The starting design was a 114-residue nanobody set against a hemerythrin-like domain-containing protein from Actinomycetes.

Target: MTEGQRIVAWGDELIKLHDGFRRDLAGLRSSRAGAMDLRTHCLTFCDALHAHHEGEDNALFPHLGTEHPELAETLSRLRSEHRVVARLMERIRQLLDHDGTAIGEELDRLATELEAHLDYEEEQLVPILNKMLTLPEEV

Starting nanobody: QVQLVESGGGLVQAGGSLRLSCAASGSLESALVVGWYRQAPGKQRELVAAILMWMGTYYADSVKGRFTLSRDNAKNTVYLQMNSLKPEDTAVYYCNVRSGKSYWGQGTQVTVSS

The predicted pose of the binder on its target:
Amino acid sequence: MTEGQRIVAWGDELIKLHDGFRRDLAGLRSSRAGAMDLRTHCLTFCDALHAHHEGEDNALFPHLGTEHPELAETLSRLRSEHRVVARLMERIRQLLDHDGTAIGEELDRLATELEAHLDYEEEQLVPILNKMLTLPEEV
Amino acid sequence: QVQLVESGGGLVQAGGSLRLSCAASGSLESALVVGWYRQAPGKQRELVAAILMWMGTYYADSVKGRFTLSRDNAKNTVYLQMNSLKPEDTAVYYCNVRSGKSYWGQGTQVTVSS
């Protein structure tokens, strides 16, 4: 059995990624006409967040569920929260297709749901992800 | 069971480029980590670059800006584009996939002559 060495603290890296989402969403909510291509930035943000959640649902969470069965309810809640966020992002995409009027209210709703989700995920998973640092595993 | 086959290694002069390929026998869709490690003679195996599915791509500091990791899920293949190669990049390069268990290829030799 080969002892792994810590290369990257993946929980701390998750927080950095999440802080990027927090900053990007705050920027979208404070955008003014003429300073920014709101449609392009909203769609880029939504695509990045969707890809992040898909990677969690399809790869990270199944791995965590196998290694940490006690997380089953936590992971189920996180997946449910991903579905709420996805629904809000889909509404934003639809509003952008119709000239983007009134997307501010939906961005505010997304911010509320996303902040709560990210806080909960970080609280529950970061300590565990930081212990995942023993890579590579035995050969 | 996933089998991994690396190719694309060889001898190249410093400053040159190589593209490594790693073909997987199964889907990489649910892989947790896909990446490349290398081991020079007398040294420990070290991470070069990896895709973490929930995070994105990580590069070792020694290769940032010179190496690019990418994947083609339709072909179940991972690529490492290595540019501006240096003699210290000389090593056996191993493909690694973590999907429940960790799977390794047999390795491909990269030799960079000065």

Structures and outcomes were all computed, not measured. Numbering runs sequentially along each chain, not by an antibody scheme.

The binder's CDR2 lay against the target's helices: Leu52 on Trp10, Met53 on Gly55 and Ala59, Trp54 on Gly55, Glu56 and Leu60, Met55 on Glu13, Leu14 and Leu17, and Tyr58 on Val8 and Trp10. Trp54 also made a backbone hydrogen bond to target His52. CDR1 Leu32 touched target Ala59, Leu60 and His63, while framework Tyr37 and Trp104 met the target's loop at Pro136.

Adding L32F and L52F to the binder was predicted to make binding much weaker. The leucines had rested on target Ala59, Leu60, His63 and Trp10; with phenylalanines, no reliable pose emerged. The rings may have been too bulky, but neither change could be blamed individually.

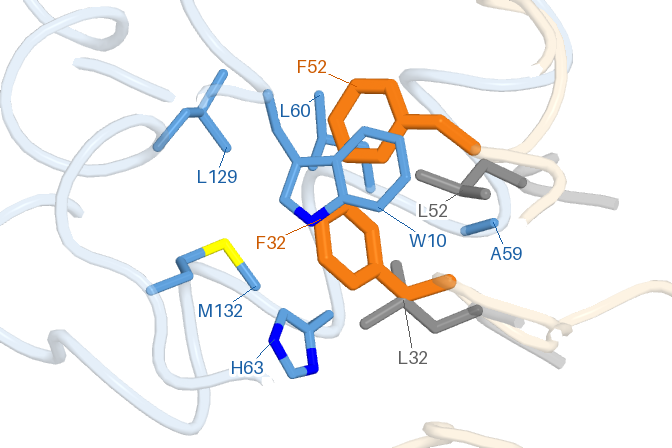
L32F and L52F near target Trp10, Ala59, Leu60 and His63, with old side chains gray, new ones orange and target residues blue. In every panel, a dashed line is a polar contact in that particular model; some don't hold up in repeat predictions, and the text doesn't count them.

Carrying W54V, the binder formed a weaker modelled interaction than the incumbent, still the starting design. Valine kept tryptophan's contacts, but the pose shifted. Binder Leu32 and Val33 reached target Trp10 while Tyr58 left it, and binder Met53 and Met55 lost target Ala59 and Leu17. The cost may have come from this rearrangement.

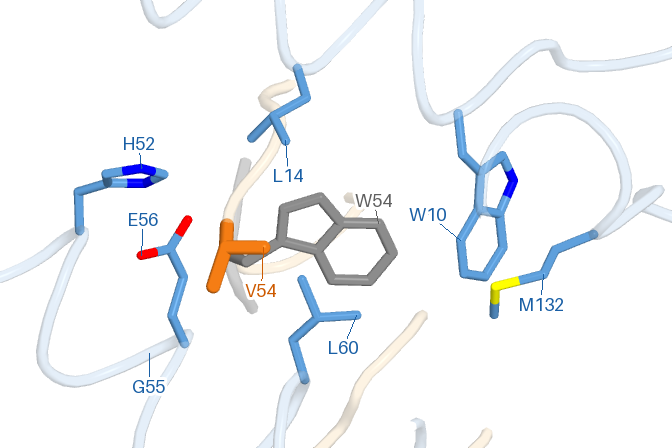
W54V with target His52, Gly55, Glu56 and Leu60.

The R98A variant's estimated affinity was close to the incumbent's. In CDR3, Arg98 had only grazed the target's loop from Thr134 to Glu137, and alanine made no lasting contact, so there was apparently little to lose. Arginine stayed.

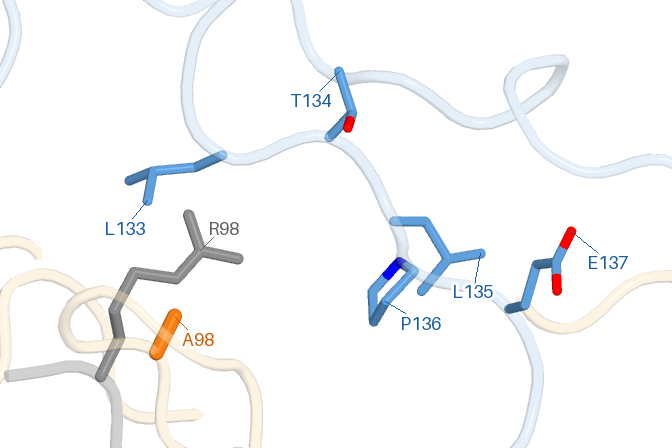
R98A beside target Thr134, Leu135, Pro136 and Glu137.

Adding A50L was expected to tighten binding. Alanine at this CDR2 position had made no consistent contact, whereas leucine reached target Trp10, probably covering more of its broad, nonpolar ring. This variant became the incumbent.

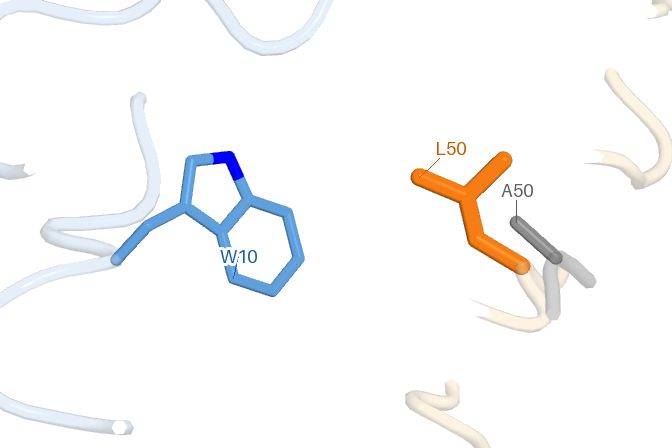
A50L beside target Trp10.

With L32E, the modelled interaction was far weaker, and the change was dropped. Leucine had nestled against target Ala59, Leu60 and His63, but the glutamate variant could not be placed with confidence. Burying a charge against this largely nonpolar patch was probably costly.

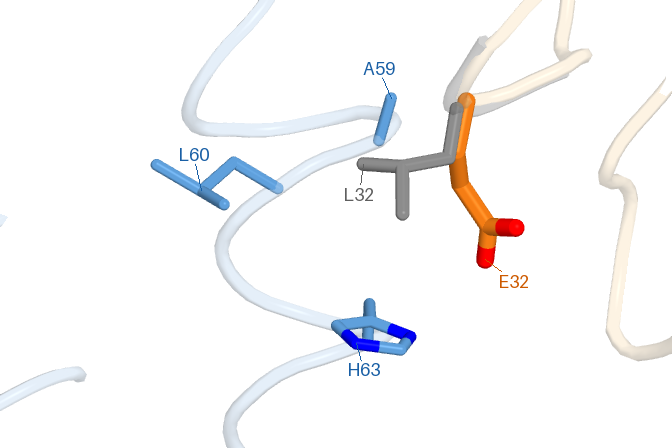
L32E laid onto the earlier design's pose, near target Ala59, Leu60 and His63.

Affinity with Y58H was estimated to be about level with the incumbent's. Histidine lay on target Val8 and Trp10 as tyrosine had, suggesting either ring would serve. New framework contacts with target Thr134 and Leu135 brought no evident benefit, and tyrosine was retained.

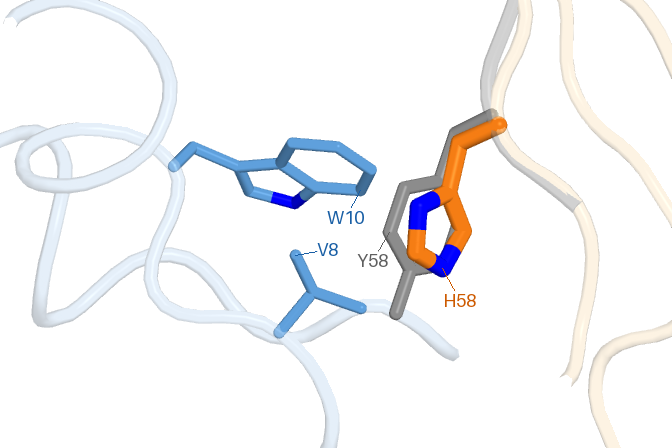
Y58H with target Val8 and Trp10.

Introducing W54G and M55V together was predicted to strengthen binding. Gly54 gave up tryptophan's packing but kept the backbone hydrogen bond to target His52. Val55 held methionine's contacts with target Trp10, Glu13 and Leu14, exchanging Leu17 for Leu60. The pose moved, bringing binder Leu32 and Leu52 onto target Met132 and Val33 onto Thr134, though Tyr37 lost a hydrogen bond to Thr134 and Trp104 left Val139. The slimmer loop may have seated better. Both changes entered the incumbent, their contributions unseparated.

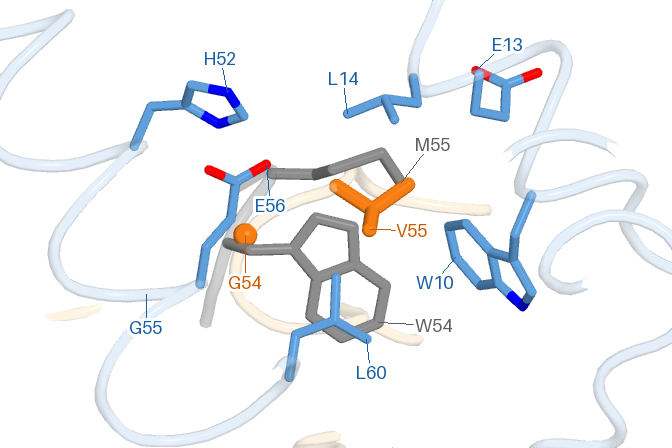
W54G and M55V among target Trp10, Glu13, Leu14, His52 and Leu60.

Bearing M53A, the binder made a stronger computed interaction than the incumbent. Methionine had leaned on target Ala59; alanine sat on Gly55 instead. Glycine leaves a helix surface flat, which a methyl group can plausibly approach closely. The change was carried forward.

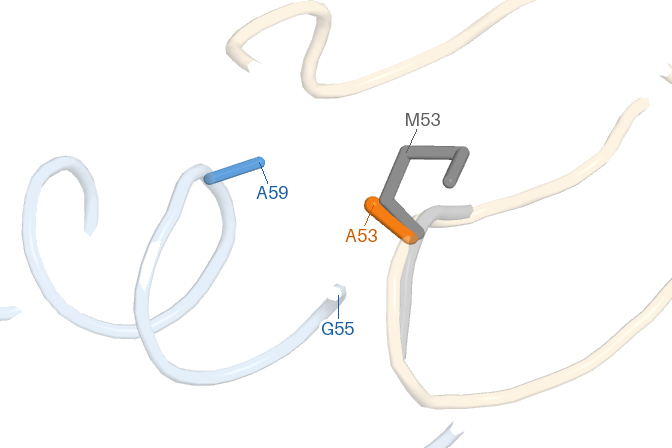
M53A against target Gly55 and Ala59.

The variant with V33P and V55M had a far lower estimated affinity. Pro33 scarcely reached target Thr134, where valine had packed, and Met55 traded target Glu13 for Leu129. Binder Leu32, Arg45 and Leu52 lost target Met132, Val139 and Thr134, respectively. Proline's backbone constraint, methionine's length or both could have been responsible.

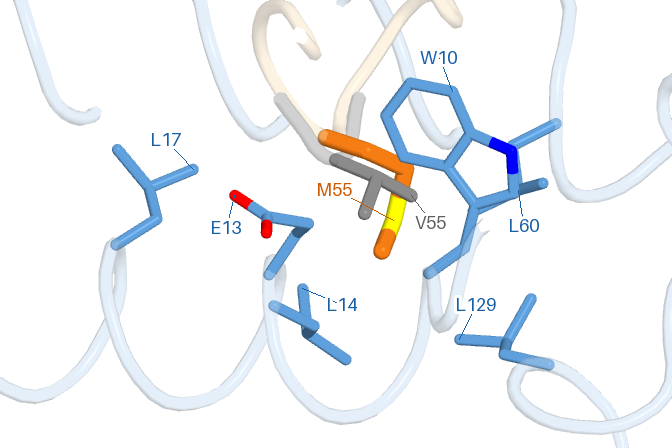
V55M with target Trp10, Glu13, Leu14, Leu60 and Leu129.

Adding G56W was expected to weaken binding greatly. Glycine had just brushed target Trp10; tryptophan pressed on Trp10, Glu13, Leu60 and Leu129. The pose shifted, giving binder Ala53 a backbone hydrogen bond to target Leu60 but pulling Leu32 off Leu60 and Met132, and Val33 off Thr134. The ring seemed to win its contacts by displacing others.

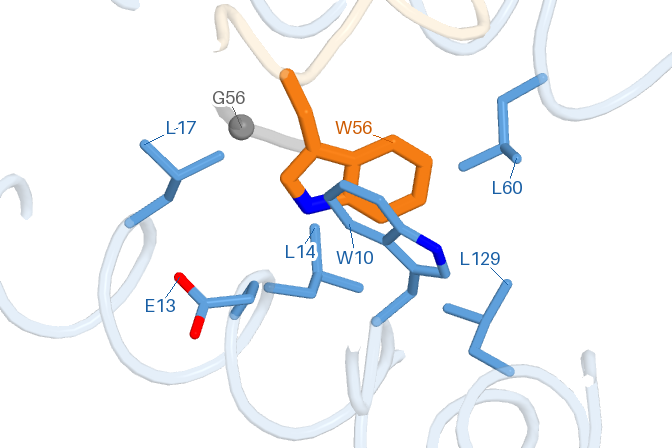
G56W among target Trp10, Glu13, Leu60 and Leu129.

With A53L, the modelled interaction fell far below the incumbent's. Leucine added target Ala59 to alanine's contact with Gly55, while binder Leu52 lost target Thr134. Like methionine earlier, it may have held the loop away from the helix.

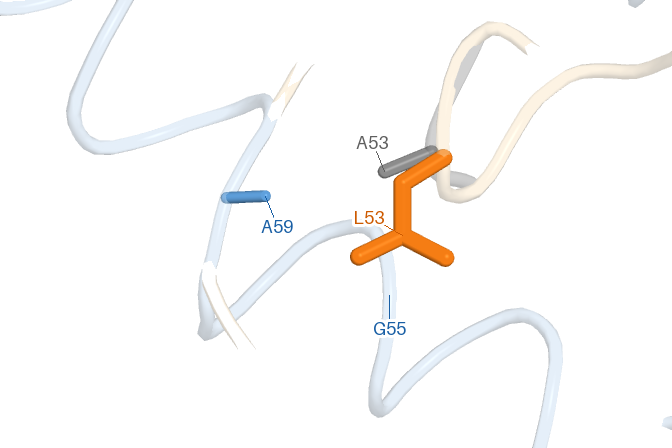
A53L against target Gly55 and Ala59.

Estimated affinity with E29D and A31E was lower than the incumbent's. Before and after, both CDR1 positions only skimmed the target around Asn58 and Ala59, and binder Arg98 gained a hydrogen bond to the target's Thr134 backbone. The contacts did not explain the decline.

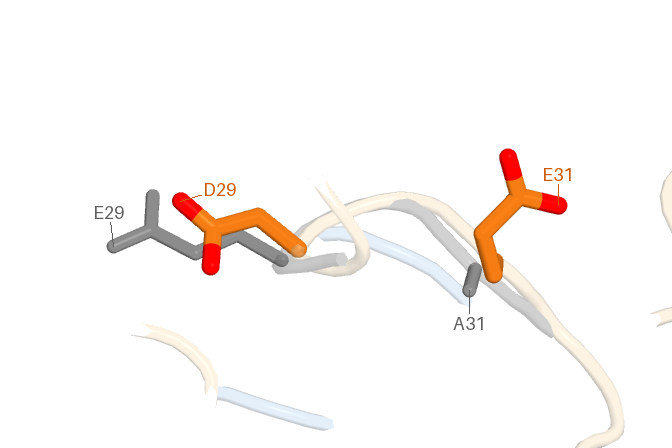
E29D and A31E, with no target residue close enough to draw.

Restoring tryptophan through G54W was predicted to make binding much weaker. It kept the backbone bond to target His52 and added packing on Trp10, Glu56 and Leu60, but binder Leu32, Val33 and Arg45 lost target Met132, Thr134 and Val139. Size alone was no guide, since valine had fared worse than tryptophan in the starting loop. Glycine may have offered a backbone shape that suited the remodelled one.

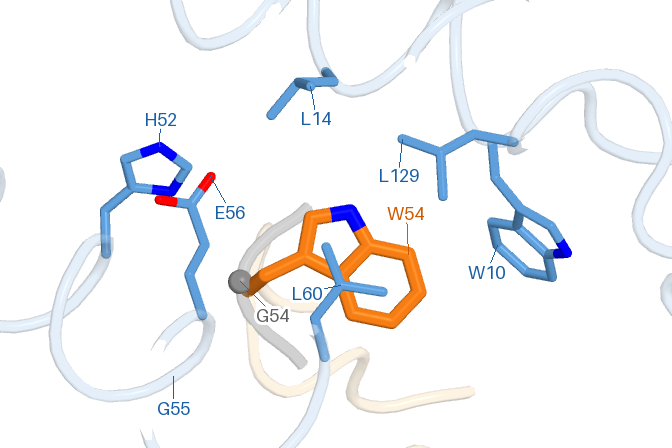
G54W with target Trp10, His52, Glu56 and Leu60.

Carrying L52K and S102T, the binder formed a weaker modelled interaction. Lys52 kept leucine's contacts with target Trp10 and Thr134, lost Met132, and gained a salt bridge to Glu13 and a hydrogen bond to the Val8 backbone. Binder Leu50 slipped off Trp10, and Leu32 off Met132. Position 102 hardly met target Pro136 either way. The polar bonds perhaps failed to repay the disturbed packing, although lysine was not tested alone.

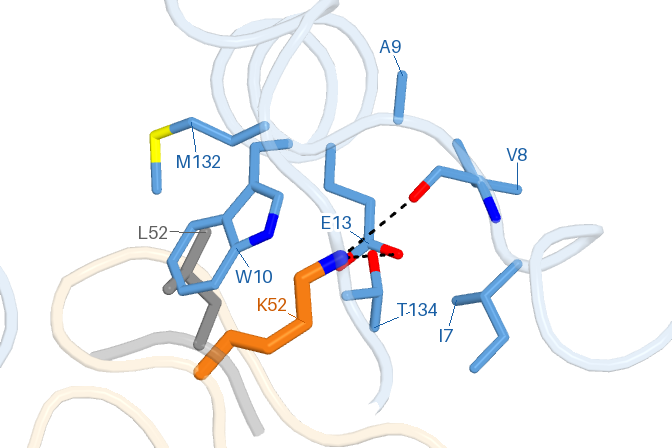
L52K with target Val8, Trp10, Glu13, Met132 and Thr134.

The G56Y variant's affinity was estimated to be far below the incumbent's. Where glycine had made almost no contact, tyrosine packed on target Trp10, Leu14, Leu17 and His52 and hydrogen-bonded to His52 and Glu56. However, binder Gly54 lost its bond to His52, Val55 left Trp10, and Leu52 left Thr134. Again, a ring here appeared to unseat its neighbours.

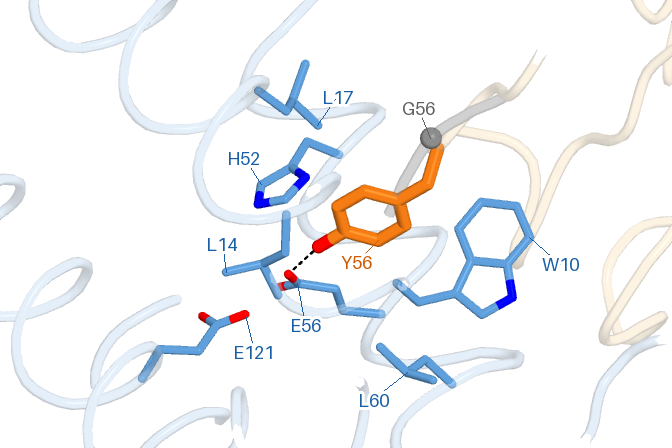
G56Y among target Trp10, Leu14, Leu17, His52 and Glu56.

The best design overall carried A50L, M53A, W54G and M55V. It had a confidently modelled interface and was predicted to bind far better than the start.

Final nanobody: QVQLVESGGGLVQAGGSLRLSCAASGSLESALVVGWYRQAPGKQRELVALILAGVGTYYADSVKGRFTLSRDNAKNTVYLQMNSLKPEDTAVYYCNVRSGKSYWGQGTQVTVSS

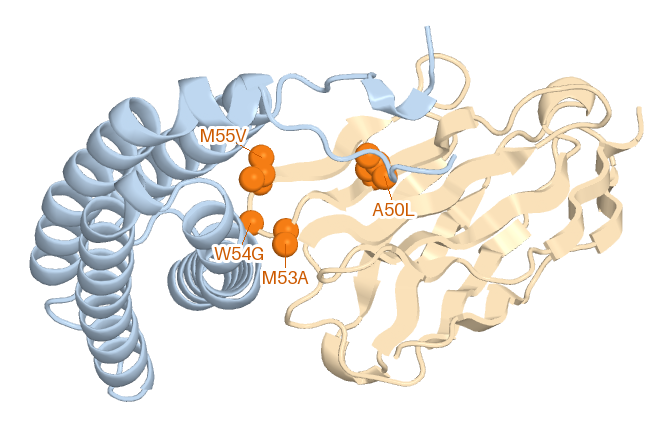
The final complex, target pale blue and binder pale orange, with side chains that differ from the start as orange spheres.

For this target, the predictions favor nonpolar cover for Trp10, supplied by binder Leu50, Leu52 and Val55, with tyrosine or histidine at 58. They favor leucine at binder position 32, against target Leu60, His63 and Met132. The CDR2 tip does best compact: Ala53 facing target Gly55, Gly54 bonding through its backbone to target His52, then Val55 and Gly56. Binder Val33, Tyr37, Arg45 and Trp104 hold the target's loop from Thr134 to Val139, while Arg98 bonds to its Leu133 backbone but proved dispensable in the starting design. The predictions argue against a negative charge at binder position 32, long side chains at 53, large rings at 56 and tryptophan at 54 in the remodelled loop, even where they add contacts.